The starting design was a 113-residue nanobody that sat against two helical stretches of a diguanylate cyclase from an Actinomycetota bacterium, touching them with all three CDR loops and part of its framework. All the structures and binding outcomes described here were computed, and none was measured.

Target sequence (possibly one domain of the protein): MSQMDGIFSHDGVKDVLTHCASPPFFYQSLNREIALSERKGHIFSLIRIVLNMSSDYEVKIIEFSHVLRNLTRDEDLVARLGELEFTILLRGEEREAATFRKRIALHYENEIIRGISQVTVVPGEGALEILNRLDAEDLLSLS

Starting nanobody: DVQLQASGGGSVQAGGSLRLSCVASQNVSSFQSMGWYRQVPGSQRERVALIFPNGIIYAGSVEGRFTISRDNAKNSIYLQMNNLKPEDSAVYYCRAIGDTAYWGQGTQVTVSS

Computed backbone of the complex, before any changes:
Amino acid sequence: MSQMDGIFSHDGVKDVLTHCASPPFFYQSLNREIALSERKGHIFSLIRIVLNMSSDYEVKIIEFSHVLRNLTRDEDLVARLGELEFTILLRGEEREAATFRKRIALHYENEIIRGISQVTVVPGEGALEILNRLDAEDLLSLS
Amino acid sequence: DVQLQASGGGSVQAGGSLRLSCVASQNVSSFQSMGWYRQVPGSQRERVALIFPNGIIYAGSVEGRFTISRDNAKNSIYLQMNNLKPEDSAVYYCRAIGDTAYWGQGTQVTVSS
């Protein structure tokens, strides 16, 4: 059995392995949040977290997903967008996102997390633009 | 600053039970999370259980056998350990995460076959 079949197996809403939001559901949620931001001026941020590969990575990814969901609020969304990649849609500006990164750093050491990056929405920005900015941001170690 | 006092360790035969307690010197409801870790000499500490305001996480090796709980009135967390195995033998540490991480002193758990 392919070790990654679980990442692509989903009910259209949740990832089978971690039960985090699936890529399709995340993309839908991001589009809705952008529309809400345009209409009402709400500010949101994206936080991208990439984990290190390890021999027991599935166990670690599952545990990590549980920690993330317990560190986020009901209005935030945690998605798994790749084998070792999580993205949080967080209702808050740059400062709130930085505070969240510090909370993660208190629960994990560098051997688990390769890096974290973040962007905060800019008015008029679409989903592709903000995701491209997030992908272009340097991943910062927890150090 | 924050002090954590762990207790309740001891010796027990396999299949037995123990209950660990950790009393915090400050209001436990102010922490982001609290939990239990364990360490065998020569190894790294491993996470056993975490408790958050609205959730609990267990290591796979203890799920179904261990139960973490919190008593806010007593500023304490507990670890009920059932069906203990020799592999559970370790020094157990309480941890709290607020603005920084705080560790308690260890309490030894020894499980003999």

Residues are numbered sequentially along each chain, with no antibody numbering scheme. In the binder's CDR2, F52 lay against target residues V67, N70, L71 and H107, bridging the two helices. Beside it, I57 rested on the target's H66 and V67, and the backbone of G55 hydrogen-bonded to target N70.

In CDR1, Q32 leaned on target R103 and hydrogen-bonded to it, while S33 bonded to target H107. In CDR3, I97 covered the target's L106 and H107, and R95 donated a hydrogen bond to the backbone of that leucine. The framework's R47 formed a salt bridge with target E63, plus hydrogen bonds to the target's Y108 and H107 backbone. Each mutant was built from and compared with the parent, meaning the best design up to that point.

When the binder took on I57->L in CDR2, its predicted engagement with the target was badly impaired. Leucine still reached target H66 but no longer V67, and the binder's R47 lost its hydrogen bond to target Y108. Isoleucine and leucine are equal in size and differ in where they branch, so the likely problem was shape. The change was dropped.

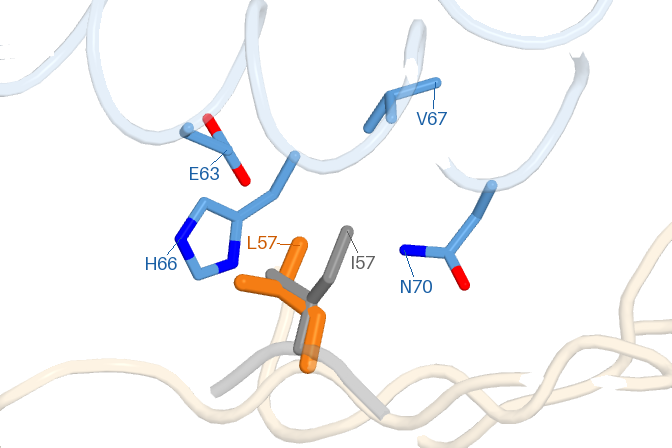
The binder's I57->L beside target E63, H66, V67 and N70, with the old side chain in gray, the new one in orange and target residues in blue. These views use one predicted model apiece and draw its polar contacts as dashes; a bond that most other predictions lack is treated as absent in the text.

With L50->N included in CDR2, the binder was expected to underperform the parent. The leucine had only grazed target V67 and H107, and asparagine made no lasting contact at all. The binder's R47 also let go of target Y108, and F52 came off target V67. A short polar side chain may have left its neighbours less well supported, and the parent kept its leucine.

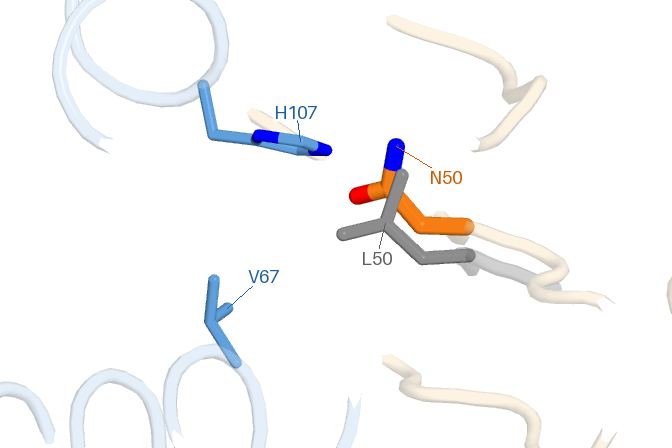
The binder's L50->N with target V67 and H107.

The mutant N54->S, also in CDR2, had a modelled affinity about level with the parent's. Asparagine had merely brushed target N70, whereas serine hydrogen-bonded to it. An exposed hydrogen bond often just replaces one to water, which may be why it earned nothing here. The change was not kept.

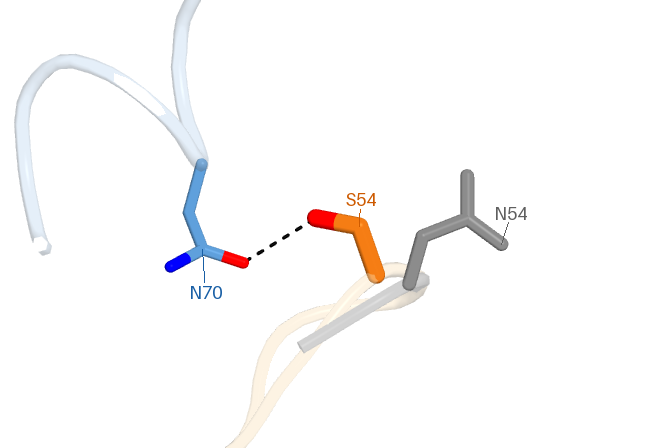
The binder's N54->S next to target N70.

Giving the binder I97->L in CDR3 sharply weakened its predicted engagement. Isoleucine had covered target L106 and H107, but with leucine the nanobody could no longer be placed reliably on the target. That left no new contacts to inspect, though it suggested that this spot needed a particular shape as well as a hydrophobic side chain. The parent stood.

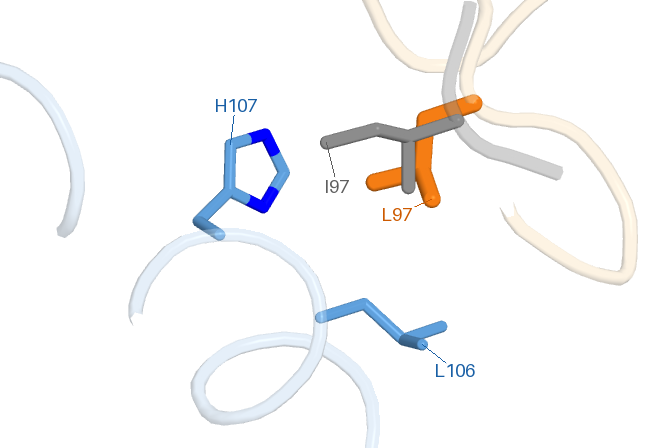
The binder's I97->L with target L106 and H107.

Carrying Q32->E and S33->N together in CDR1, the binder was predicted to fall far short of the parent. The original pair had hydrogen-bonded to target R103 and H107 respectively, and the mutant had no trustworthy binding position. Glutamate near an arginine looks attractive on paper, but its effect could not be separated from that of the asparagine. Both were discarded.

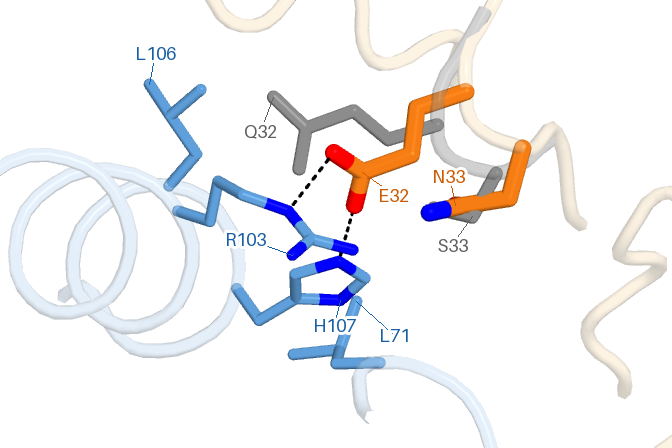
The binder's Q32->E and S33->N near target L71, R103, L106 and H107.

With N54->K in CDR2, computed affinity rose above the parent's. Where asparagine had only skimmed target N70, lysine reached the target's R69 and T72, hydrogen-bonding to their backbones, and formed a salt bridge with target D74. The end of a helix exposes carbonyl oxygens that suit a positive charge, and lysine probably supplied the reach and charge that asparagine and serine lacked. This mutant became the parent.

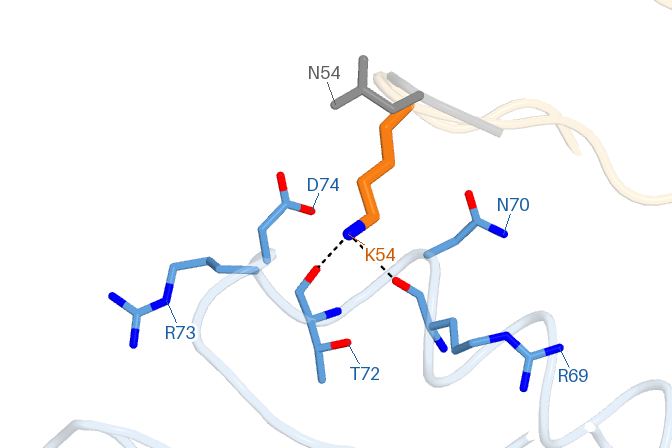
The binder's N54->K with target R69, N70, T72, R73 and D74.

When CDR2 took on L50->F, F52->I and G55->S at once, predicted engagement dropped steeply. In the parent, L50 had lightly touched target V67, F52 had bridged the helices, and the G55 backbone had bonded to target N70. The mutant found no dependable placement. Losing the central ring, crowding position 50 or restricting the glycine's backbone could each have contributed, and all three changes were left behind.

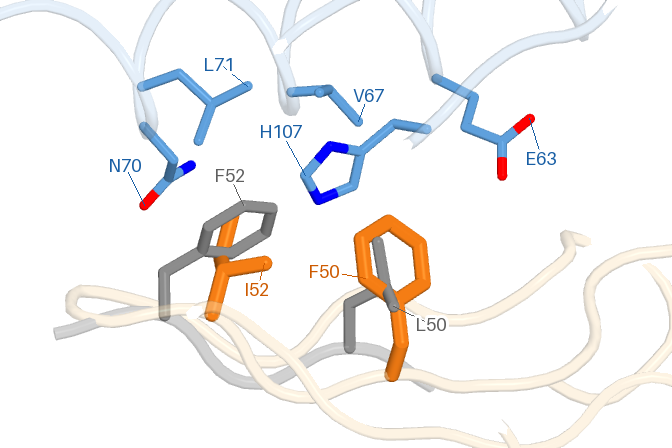
The binder's L50->F and F52->I among target E63, V67, N70, L71 and H107.

With V28->I in CDR1, the binder was expected to track the parent closely. Neither side chain made lasting contact with the target, so the extra carbon presumably had nothing to act on. Valine stayed.

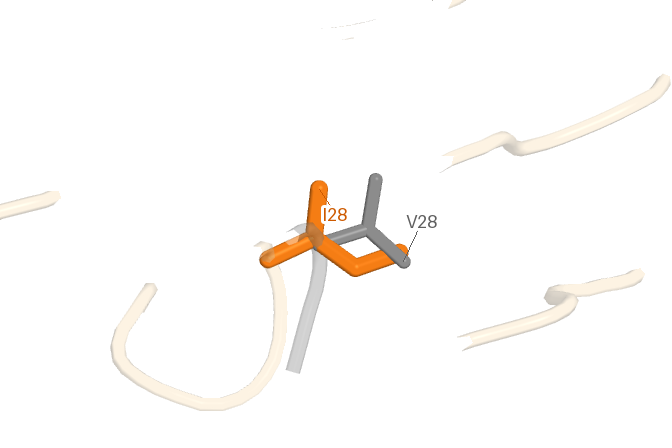
The binder's V28->I, with no target residue close enough to be drawn.

The mutant carrying S33->N alone had a far lower modelled affinity than the parent. Like serine, asparagine lay against target H107 and hydrogen-bonded to it, and the only contact lost was between the binder's R47 and target Y108. The contacts did not really explain so large a drop. The change was rejected, and it may have been enough by itself to sink the earlier CDR1 pair.

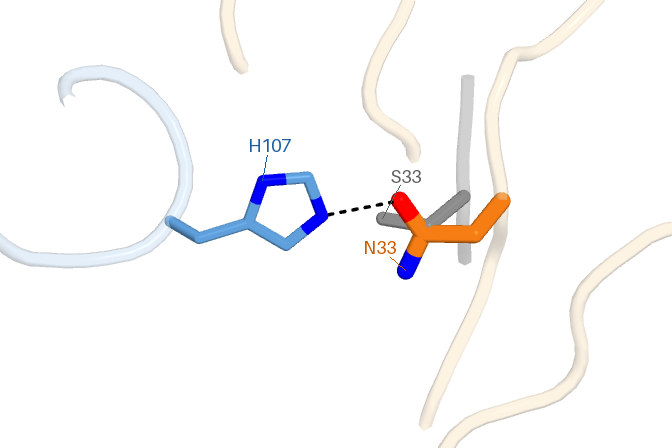
The binder's S33->N beside target H107.

Once the binder took on F52->L in CDR2, its predicted engagement weakened. Leucine preserved the contacts with target V67, N70 and L71 but lost the one with H107. The larger, flat ring seemed necessary to span both helices from this position, and phenylalanine remained in the parent.

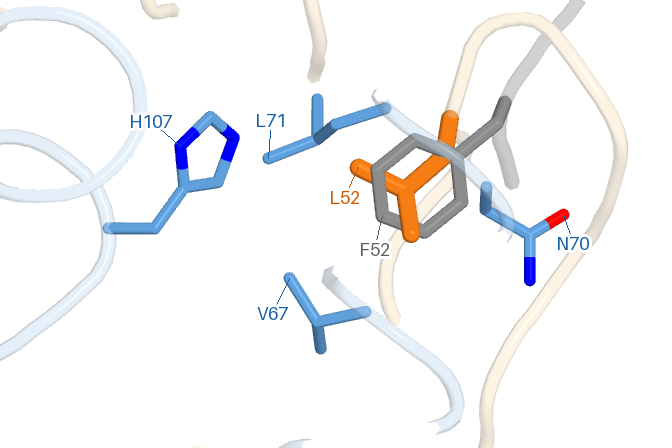
The binder's F52->L with target V67, N70, L71 and H107.

With L50->N in CDR2 joined by D99->S and T100->K in CDR3, the binder was predicted to trail the parent. Position 50 lost its faint contact with target V67 and position 99 its faint contact with target K102, while both CDR3 positions still only grazed target L106. Elsewhere, the binder's Q32 settled against target H107 and R95 gained a salt bridge to target E109, but R47 lost its hydrogen bonds to target H107 and Y108. L50->N had already hurt on its own, making it a plausible cause. None of the three was kept.

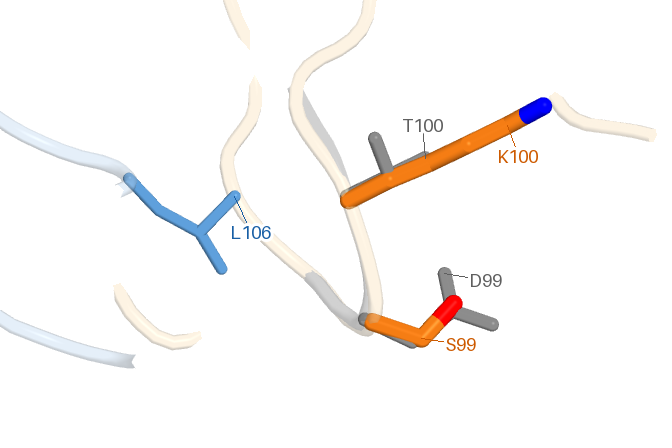
The binder's D99->S and T100->K near target L106.

For I57->V in CDR2, computed affinity roughly matched the parent's. Valine held on to both H66 and V67 of the target, and the binder's R95 picked up a salt bridge with target E109. Valine branches at the beta carbon, as isoleucine does and leucine does not, so branching appeared to matter more than size. The parent retained isoleucine.

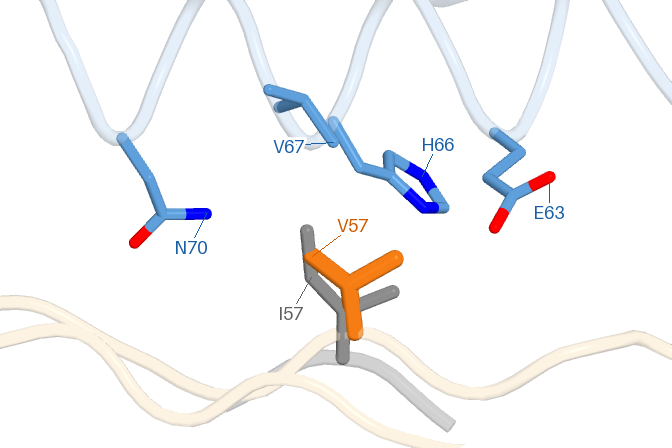
The binder's I57->V beside target E63, H66, V67 and N70.

When the binder took on Q32->I in CDR1 and T100->N in CDR3, its predicted engagement was enhanced. Isoleucine gave up the hydrogen bond to target R103 but stayed against that side chain, whose carbon stem can suit a hydrophobic partner. Asparagine brushed target K102 as well as the L106 that threonine had grazed. These small shifts did not reveal which change was responsible, and both went forward into the new parent.

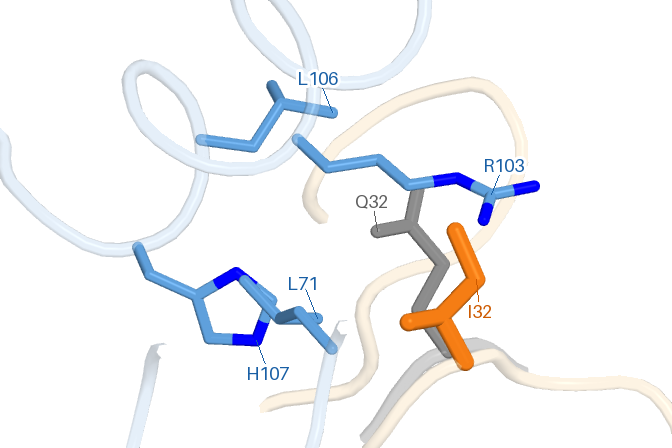
The binder's Q32->I with target L71, R103, L106 and H107.

With L50->Q in CDR2 and R95->N and G98->A in CDR3, the binder was expected to outbind the parent. Glutamine rested against target H107, which leucine had scarcely reached, perhaps helped by being one carbon longer than the asparagine tried before. Position 95 lost its hydrogen bond to the backbone of target L106, and alanine, like glycine, only skimmed that leucine.

The interface also shifted elsewhere. The framework's R45 formed a salt bridge with target E109, and the binder's W103 lay against the same glutamate. In CDR2, K54 settled onto target N70 while F52 left target V67. Removing the long arginine may have made room for the framework, but no mutant isolated that effect. All three changes entered the parent.

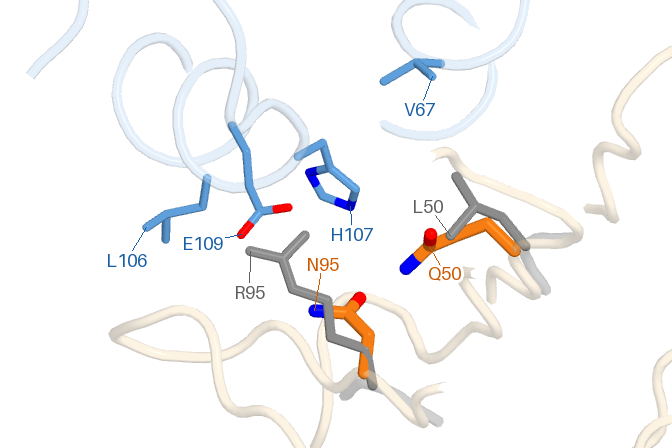
The binder's L50->Q and R95->N with target V67, L106, H107 and E109.

The mutant combining G55->Q in CDR2 with I97->G in CDR3 had a modelled affinity far below the parent's. G55 had bonded through its backbone to target N70 and I97 had covered target L106 and H107, but now the binding position was uncertain. Stripping the side chain from position 97 was a likely cause, given that even leucine had fared badly there, although the glutamine could have contributed. Neither was adopted.

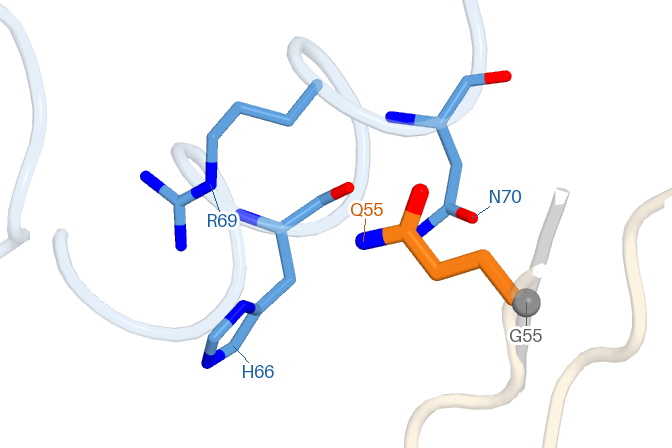
The binder's G55->Q near target H66, R69 and N70, with the mutant laid onto the parent's pose.

When the binder took on I32->L and S33->L in CDR1 along with I97->R in CDR3, predicted engagement was severely impaired. The original residues had together held target R103, L106 and H107, and no convincing arrangement emerged for their replacements. Positions 33 and 97 had each been sensitive to a single change, so added bulk at one or charge at the other may have been to blame. The parent was unchanged.

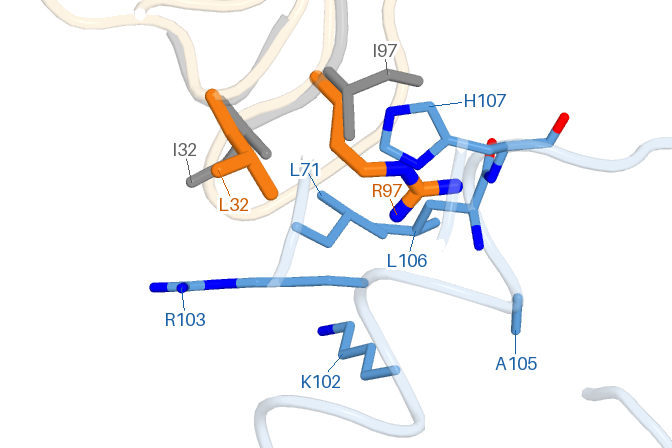
The binder's I32->L and I97->R near target K102, R103, L106 and H107, with the mutant laid onto the parent's pose.

The best design overall carried Q32->I, L50->Q, N54->K, R95->N, G98->A and T100->N. It was predicted to bind far better than the starting nanobody, and its interface was modelled with confidence.

Final nanobody: DVQLQASGGGSVQAGGSLRLSCVASQNVSSFISMGWYRQVPGSQRERVAQIFPKGIIYAGSVEGRFTISRDNAKNSIYLQMNNLKPEDSAVYYCNAIADNAYWGQGTQVTVSS

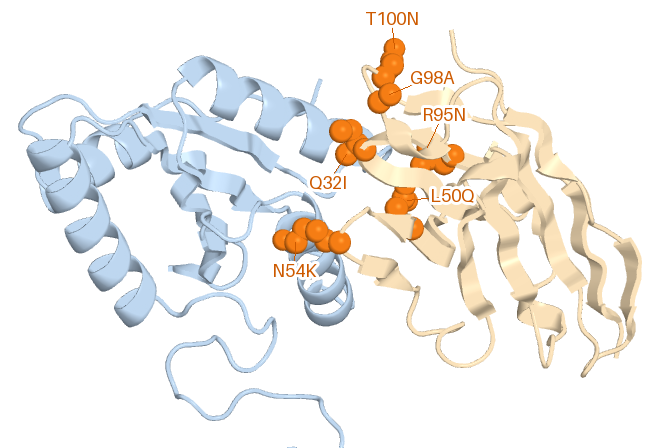
The whole final complex, with the target in pale blue, the binder in pale orange and the side chains that differ from the start as orange spheres.

For this target, the predictions favored a binder that fitted closely around the target's H107. That meant an aromatic ring at binder position 52 to span the helices, isoleucine at 97 to cover target L106 as well, and a small serine at 33. They also favored a beta-branched residue at 57 against target H66, and a long, positive lysine at 54 to reach the backbone of target R69 and T72. Those backbone bonds persisted in the final design, though the salt bridge to target D74 did not.

Isoleucine at binder position 32 and glutamine at 50 were favored only as members of groups, and glycine at 55 was never replaced alone. The framework's R47 and R45 paired with target E63 and E109, but were never varied. The predictions argued against asparagine at 33 or 50, and against leucine at 52, 57 or 97, where a seemingly mild swap between hydrophobic side chains was enough to lower computed affinity.